Client: A phenylalanine on a helix of my target, a histidine kinase from Natrialbaceae, meets both chains of an antibody Fv. What suits the site around it?

The target sequence: MPSHSVLLVEDSEFITEHVSTALESSHGFEVNAVTTGEATRTALADDAQSFDCIVSSYELPDETGIDLAASLDDASVPFVLFTGNPLEPLVDEALSAGVSAFVSKSTHATGEMNVFANRIRLAIEAHGN

The starting Fv: VH: QVQLQESGPGLVKPSETLSLTCTVSGFNVGGYAWHWVRQAPGKGLEWLGVIFFGGVTRYNTPFTSRLTISVDTSKNQFSLKLSSVTAADTAVYYCARLDVDFDAHWGQGTLVTVSS VL: EIVLTQSPDFQSVTPKEKVTITCRASQSVGKHLHWYQQKPDQSPKLLIKHASTLVSGIPSRFSGSGSGTDFTLTINSLEAEDAATYYCQQNSTFPWTFGQGTKLEIK

A model of the two together, with the target as the first chain:
């Protein structure tokens, strides 16, 4: 199974550790985490790093995850929104910003996170076809 | 329905090891992050530590040398060991599951008294 | 370590009044701030998660607000059963920390 590199954008150390541990140990991802939209843009600009998918929380210290998605001019890396907020009010704005998929903190980021991992893989596959 | 139940001795002698077990029902213990929190009589809540899926632990700073949290998936339990206890470790001890979306589940708490 | 400072430590309150409890974090926790109610001899009960989200089953008289370092729990019309100790708690940065607690009593 190919190993995929995920850039996780999340400002809670607890959430970062929990999500990273599950995705890495149960699903074989390589997870690197940053805490802000600005740090995300810096990591993507670093020629020494390559990511297959961005997974971002909605509430970040410097901007929303939707604003972050809109600011990225890199169509080669799918963007997954990871939110505890209700999705319905966000969907139209997120799709316009280039968000590829959604993951719910309340229903998909529990246990071994099988749905979460599958949505990341599907976003990567759809993007690279 | 998720239920957490603390168990262990209610009295522990100074310098010995406090040992508690949390029995989990309604969920597989091996898929979540599990916490221990305590509360000394008349005092506030104090977070002790967490064990994540895969066995990674994080402990509150004062307890890093004395605290061990572990999981037994075959018994669907997780445990706390606190070594070298003193009267200051007398408290109600809670186990808890607290997930990413903060769906909180707390045990009922068990009082542990450290006394000779 | 992030210190959470609650205010006030104690408040004696008349039923039906509005009660405000504040929690100040020593550094930003974003919206990773949660509020608990604890009655004597009971486990903590989660009221508000992620600063402002009311937990299912909690009465609508409870609300939370804030982001970053300054947070507020509001009880809009106090009921007798709201006499309890209230704690804020953050999970932005290890270790988890709780505020020192705010005890509410009924006059």
């Amino acid at each position: 199974m190919p190993s995929h590199s995920v850039l996780l954008v999340e400002d809670s150390e607890f959430i970062t550790e929990h999500v990273s541990t599950a995705l890495e140990s149960s699903h074989g991802f390589e997870v690197n985490a940053v805490t802000t939209g600005e740090a995300t843009r810096t990591a993507l600009a670093d020629d020494a790093q390559s990511f297959d998918c961005i997974v971002s929380s909605y509430e970040l210290p410097d901007e929303t995850g939707i604003d972050l998605a809109a600011s990225l001019d890199d169509a080669s890396v799918p963007f997954v929104l990871f939110t505890g907020n209700p999705l319905e009010p966000l969907v139209d704005e997120a799709l316009s910003a280039g968000v590829s998929a959604f993951v719910s903190k309340s229903t998909h980021a529990t246990g071994e996170m099988n749905v979460f991992a599958n949505r990341i893989r599907l976003a990567i596959e759809a993007h690279g076809n | 329905q998720v239920q957490l139940q603390e168990s262990g001795p209610g009295l522990v002698k100074p310098s010995e090891t406090l040992s508690l077990t949390c029995t989990v029902s309604g969920f597989n213990v091996g898929g979540y992050a599990w916490h221990w929190v305590r509360q000394a009589p008349g005092k506030g809540l104090e977070w002790l530590g967490v064990i994540f899926f895969g066995g990674v632990t994080r402990y509150n700073t004062p307890f890093t040398s004395r605290l061990t949290i572990s999981v037994d998936t075959s018994k669907n339990q997780f445990s706390l060991k606190l070594s070298s206890v003193t009267a200051a470790d007398t408290a109600v001890y809670y186990c808890a599951r607290l997930d990413v979306d903060f769906d909180a589940h707390w045990g009922q708490g068990t009082l542990v008294t450290v006394s000779s | 370590e992030i210190v959470l400072t609650q205010s006030p430590d104690f408040q004696s309150v008349t039923p039906k009044e509005k009660v405000t409890i504040t929690c100040r974090a020593s550094q930003s926790v974003g919206k990773h701030l949660h509020w608990y109610q604890q009655k004597p001899d009971q486990s903590p009960k989660l009221l508000i998660k992620h600063a402002s989200t009311l937990v299912s089953g909690i009465p609508s008289r409870f609300s939370g607000s804030g982001s970053g370092t300054d947070f507020t729990l509001t009880i809009n019309s106090l009921e007798a059963e709201d006499a309890a100790t209230y704690y804020c708690q953050q999970n932005s940065t290890f270790p988890w920390t709780f505020g020192q607690g705010t005890k509410l009593e009924i006059k």

Consultant: All the structures and binding outcomes here are computed, not measured. That residue is Phe14. Antibody residues are marked heavy or light and numbered sequentially along each chain; the others belong to the target. Each mutant is built on and compared with the running best, initially your Fv.

Client: Heavy Arg58 in CDR-H2 forms a salt bridge with Glu17. What does R58S do?

Consultant: Computed binding goes down sharply. The mutant has no reliable pose, so its contacts are unknown, but losing the charge pair is a plausible cause.

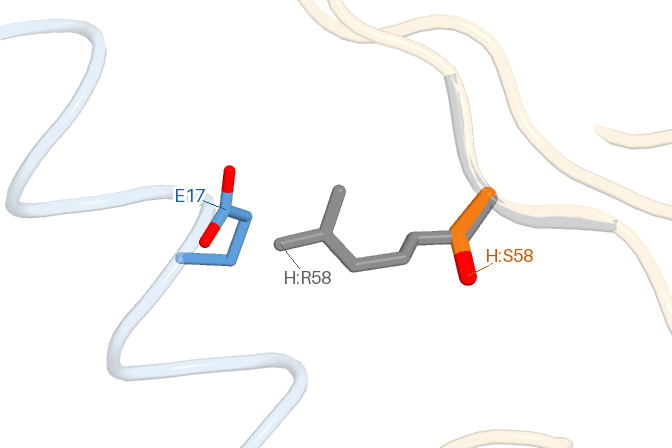
Heavy R58S, overlaid on the earlier pose near Glu17, with the old side chain gray, the new one orange and the target blue. Each close-up shows one of several predicted models, with close polar atoms joined by dashes; the text follows the consensus of the predictions, so the two can differ.

Client: Heavy Tyr32 in CDR-H1 rests against Thr110 and Gly111. What about Y32K?

Consultant: It ranks far lower, and its placement is uncertain. A long, charged side chain may suit this spot poorly, though there are no contacts to confirm that.

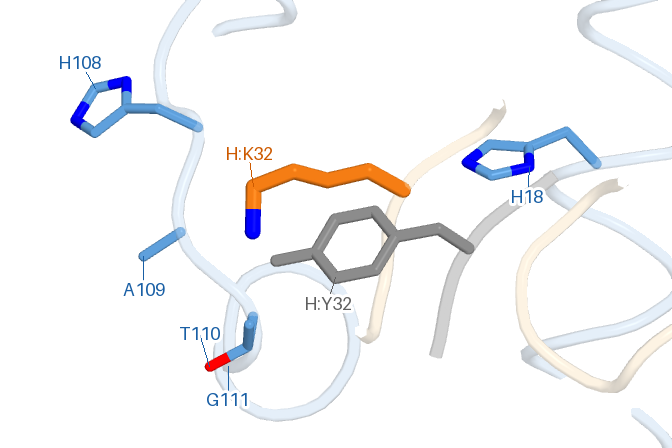
Heavy Y32K beside target His18, Thr110 and Gly111.

Client: Light Asn91 in CDR-L3 has a backbone hydrogen bond to Ser12 and touches Phe14. And N91S?

Consultant: The modelled interaction gets much stronger, making this the running best. Serine keeps the hydrogen bond but leaves Phe14. Heavy Val56 now reaches Thr21, while light Lys31 loses its packing against Glu59. Perhaps the smaller residue lets the Fv settle more comfortably.

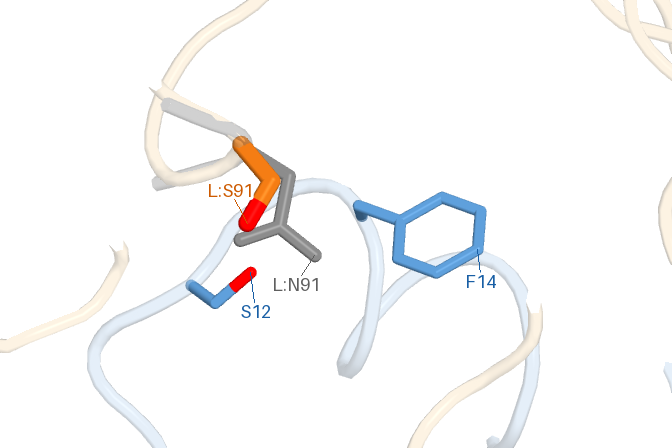
Light N91S with target Ser12 and Phe14.

Client: Heavy Tyr32 now touches Thr110, and heavy Asp101 in CDR-H3 lies against Lys105 and Ser106. How do Y32T and D101L fare together?

Consultant: They are predicted to impair binding. Threonine only grazes His18, leucine keeps the aspartate's neighbours, and heavy Val100 loses Ala109. Putting a bulky hydrophobic group beside polar Lys105 and Ser106 could cost something, but neither mutation is isolated.

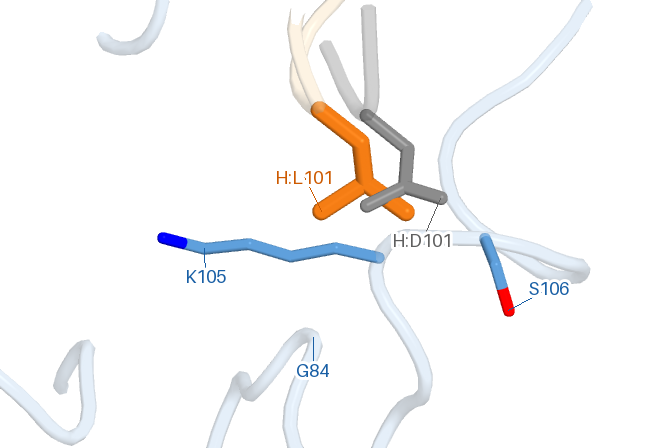
Heavy D101L near target Gly84, Lys105 and Ser106.

Client: Suppose heavy Y32N, beside Thr110, comes with heavy F53P, where the CDR-H2 phenylalanine contacts Ala22, Ser26 and Glu112?

Consultant: Computed binding goes up, and both join the running best. Asparagine brushes His18 and Gly111, while proline sits against His18 and Ala22. Heavy Phe52 gains Thr21, and heavy Gly31 loses its backbone hydrogen bond with Gly111. A closer fit to the helix may outweigh the lost loop contacts, though the credit belongs to the pair.

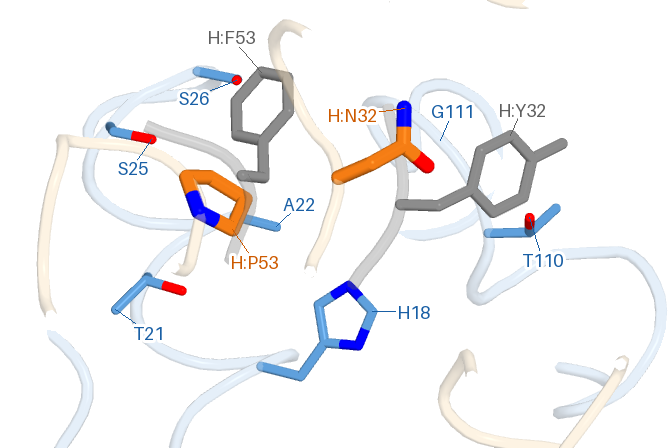
Heavy F53P and Y32N among target His18, Ala22, Thr110 and Gly111.

Client: Heavy Val56 touches Thr21, and heavy Val100 nestles among Ile15, His18, Lys105 and Ala109. What of V56R with V100T?

Consultant: This mutant ranks lower. Arginine adds a salt bridge to Glu17, and threonine hydrogen-bonds to His18 and the Ala109 backbone, but it loses Lys105, and heavy Pro53 loses Ala22. The new bonds may not repay the cost of taking polar groups out of water. Either mutation could be responsible.

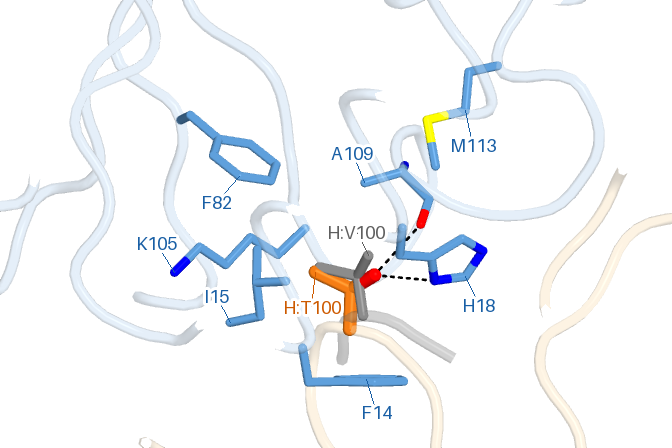
Heavy V100T among target Ile15, His18, Lys105 and Ala109.

Client: Heavy Arg58 still pairs with Glu17. What happens with R58K?

Consultant: Computed binding holds about level, so arginine stays. Lysine touches Glu17 without the salt bridge; a long, positive side chain nearby may be enough.

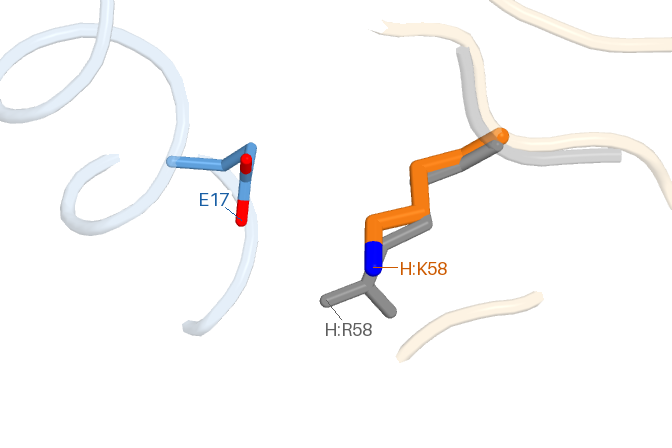
Heavy R58K next to target Glu17.

Client: Heavy Gly31 now only skims Gly111 and Glu112. What does G31S do?

Consultant: It ranks about the same, and glycine is kept. Serine lies more snugly against both residues, but extra contact with this loop seems to count for little.

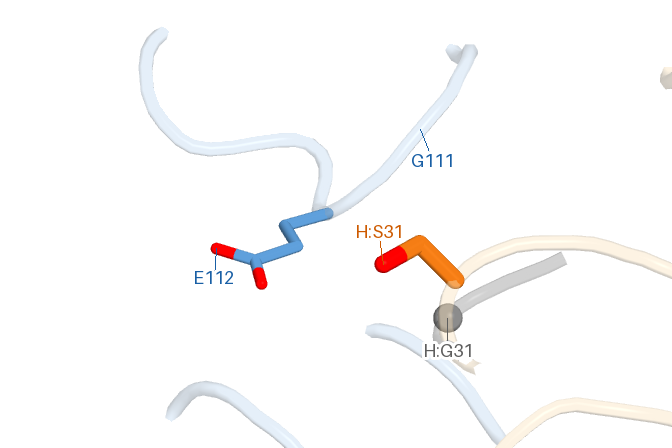
Heavy G31S beside target Gly111 and Glu112.

Client: And heavy R58S, at the Glu17 salt bridge, in the present running best?

Consultant: The modelled interaction gets weaker. Serine makes no lasting contact with the target. Taken with lysine, that suggests this position needs reach, positive charge or both.

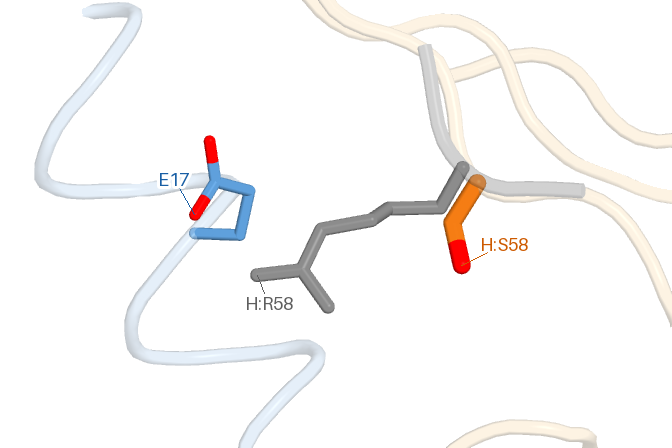
Heavy R58S near target Glu17.

Client: Light Ser91 has its backbone hydrogen bond to Ser12. Light Phe94 has one to Glu13, and leans on Glu13 and Phe14. How does S91N with F94Y compare?

Consultant: Computed binding goes down. Both positions keep those contacts, although light Thr93 slips away from Glu13, so the contacts explain little. The return to asparagine is a reasonable suspect, since it ranks far below serine when that is the only difference, but tyrosine's added hydroxyl may also contribute.

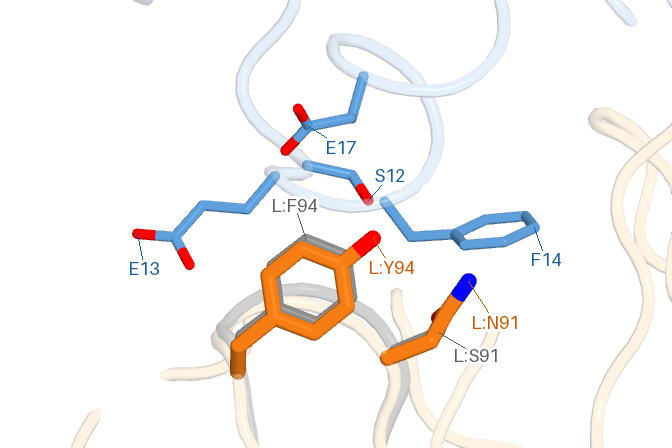
Light F94Y and S91N with target Ser12, Glu13, Phe14 and Glu17.

Client: Heavy Gly54 in CDR-H2 makes only a glancing contact with Ser25. What about G54A?

Consultant: The modelled interaction is essentially unchanged, so the running best keeps glycine. Alanine meets Ser25 just as lightly, and its methyl group probably has little to rest on.

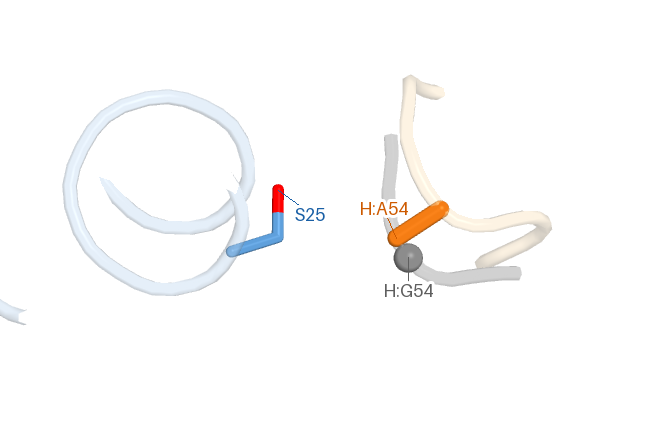
Heavy G54A next to target Ser25.

Client: Light His32 in CDR-L1 hydrogen-bonds to Asp11 and sits against Ser12. What follows from H32E?

Consultant: That mutation is predicted to impair binding. Glutamate finds no stable partner, light Ser91 loses its hydrogen bond to Ser12, and light Thr93 loses Glu13. With Glu10, Asp11 and Glu13, this stretch of the target is acidic, so it likely repels another negative charge.

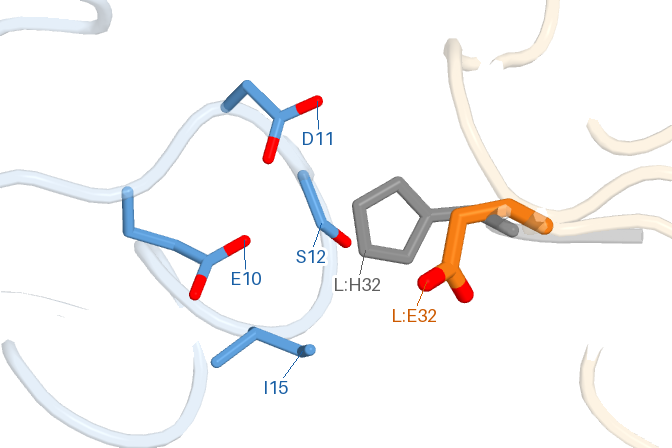
Light H32E facing target Glu10, Asp11 and Ser12.

Client: Heavy Asp101 still lies against Lys105 and Ser106. How does D101A fare?

Consultant: It ranks about level, and aspartate stays. Alanine touches Ser106 and Thr110, and its backbone hydrogen-bonds with that of Ala109. Heavy Asn32, Val56 and Asp99 gain contacts with Gly111, Glu17 and Thr110 respectively. Meanwhile, the light chain loses hydrogen bonds to Asp11 and Ser12, along with light Thr93's contact with Glu13. The gains on one chain may offset the losses on the other, and the negative charge looks dispensable.

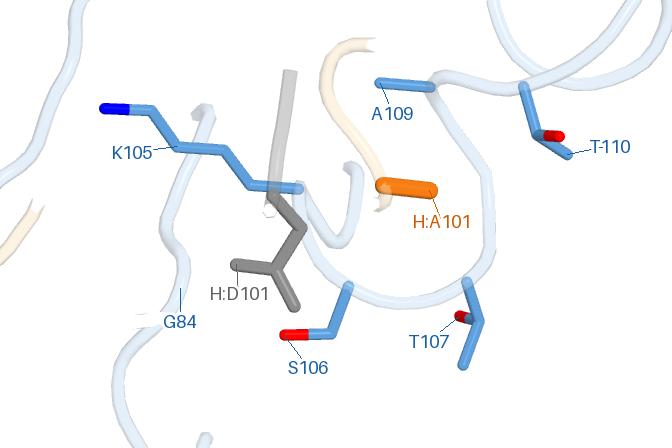
Heavy D101A among target Lys105, Ser106, Ala109 and Thr110.

Client: Take heavy Val100, among Ile15, His18, Lys105 and Ala109, and light His32, at Asp11 and Ser12. What if heavy V100I comes with light H32N?

Consultant: Together they make the modelled interaction weaker. Isoleucine reaches Phe82 but gives up Ala109, while asparagine keeps the Asp11 hydrogen bond and loses Ser12. Isoleucine might crowd its pocket, or asparagine might cover the loop less well than the histidine ring; this mutant cannot separate the two.

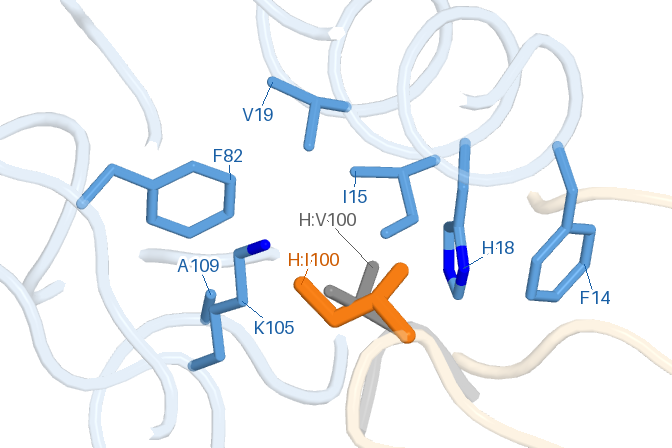
Heavy V100I among target Ile15, His18, Phe82, Lys105 and Ala109.

Client: Light Trp96 in CDR-L3 presses against Phe14 itself. What happens with W96L?

Consultant: It is predicted to improve binding and becomes the running best. Leucine still contacts Phe14, light Ser91 now meets that ring too, and light Phe94 reaches Glu17. A smaller hydrophobic side chain probably lets the rest of the loop close in on the helix.

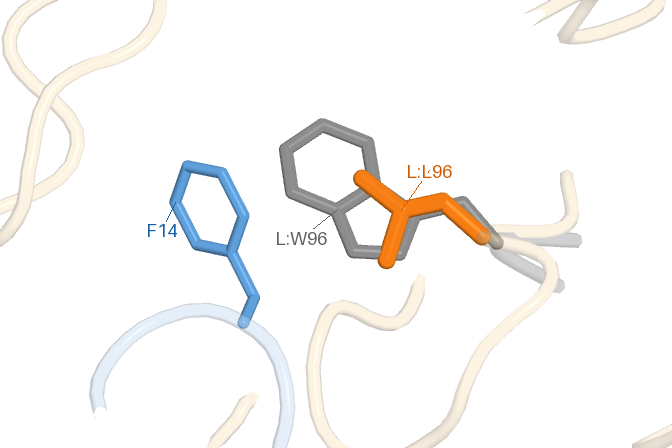
Light W96L beside target Phe14.

Client: Heavy Pro53 now rests on His18, Thr21 and Ala22. And P53I?

Consultant: Computed binding hardly moves, so proline remains. Isoleucine keeps Thr21 and Ala22 and trades His18 for Glu112. That suggests aliphatic contact with the helix is enough, without proline's rigid ring.

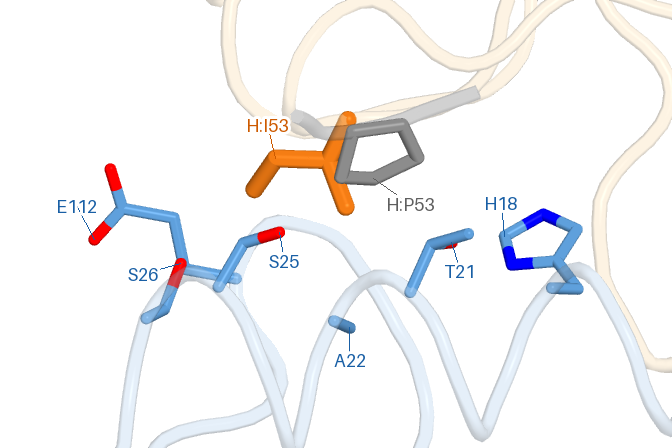
Heavy P53I near target His18, Thr21, Ala22 and Glu112.

Client: Light Thr93 touches Glu13. What does T93V do?

Consultant: The ranking stays about the same, and threonine is retained. Valine has a similar shape and makes the same contact, so the hydroxyl appears unimportant.

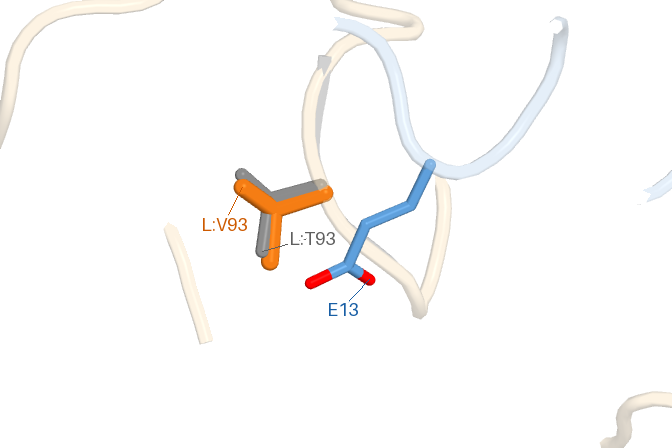
Light T93V next to target Glu13.

Client: Which design is best overall?

Consultant: The one carrying heavy Y32N and F53P with light N91S and W96L. It ranks far higher than your starting Fv, and its interface is predicted with confidence.

Its sequences: VH: QVQLQESGPGLVKPSETLSLTCTVSGFNVGGNAWHWVRQAPGKGLEWLGVIFPGGVTRYNTPFTSRLTISVDTSKNQFSLKLSSVTAADTAVYYCARLDVDFDAHWGQGTLVTVSS VL: EIVLTQSPDFQSVTPKEKVTITCRASQSVGKHLHWYQQKPDQSPKLLIKHASTLVSGIPSRFSGSGSGTDFTLTINSLEAEDAATYYCQQSSTFPLTFGQGTKLEIK

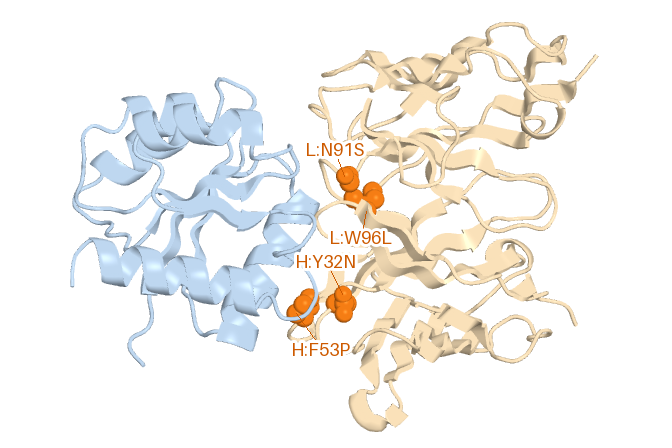
The whole final complex, with the target pale blue, the binder pale orange and the side chains that differ from the start as orange spheres.

Client: So what does this target want from a binder?

Consultant: The predictions favor a close, largely hydrophobic enclosure around Phe14, formed by heavy His35, Phe52 and Phe102 with light Ser91, Phe94 and Leu96. At light 91 and 96, smaller side chains each rank higher on their own: serine over asparagine, and leucine over tryptophan.

Along the helix, they favor a long, positive residue at heavy 58 facing Glu17, and proline or isoleucine at heavy 53 against Thr21 and Ala22, although proline's gain is seen only together with heavy Asn32. Heavy Val100 fits between Ile15, His18, Phe82, Lys105 and Ala109. On the acidic side, light His32 hydrogen-bonds to Asp11, light Lys31 pairs with Glu59, and the CDR-L3 backbone holds Ser12 and Glu13.

They argue against serine at heavy 58, lysine at heavy 32 and a negative charge at light 32. Threonine or isoleucine at heavy 100 and leucine at heavy 101 are doubtful, though each appears only in a double mutant. Modest changes at heavy 31 and 54 and light 93 make little predicted difference, and added hydrogen bonds or salt bridges are no guarantee of a higher rank.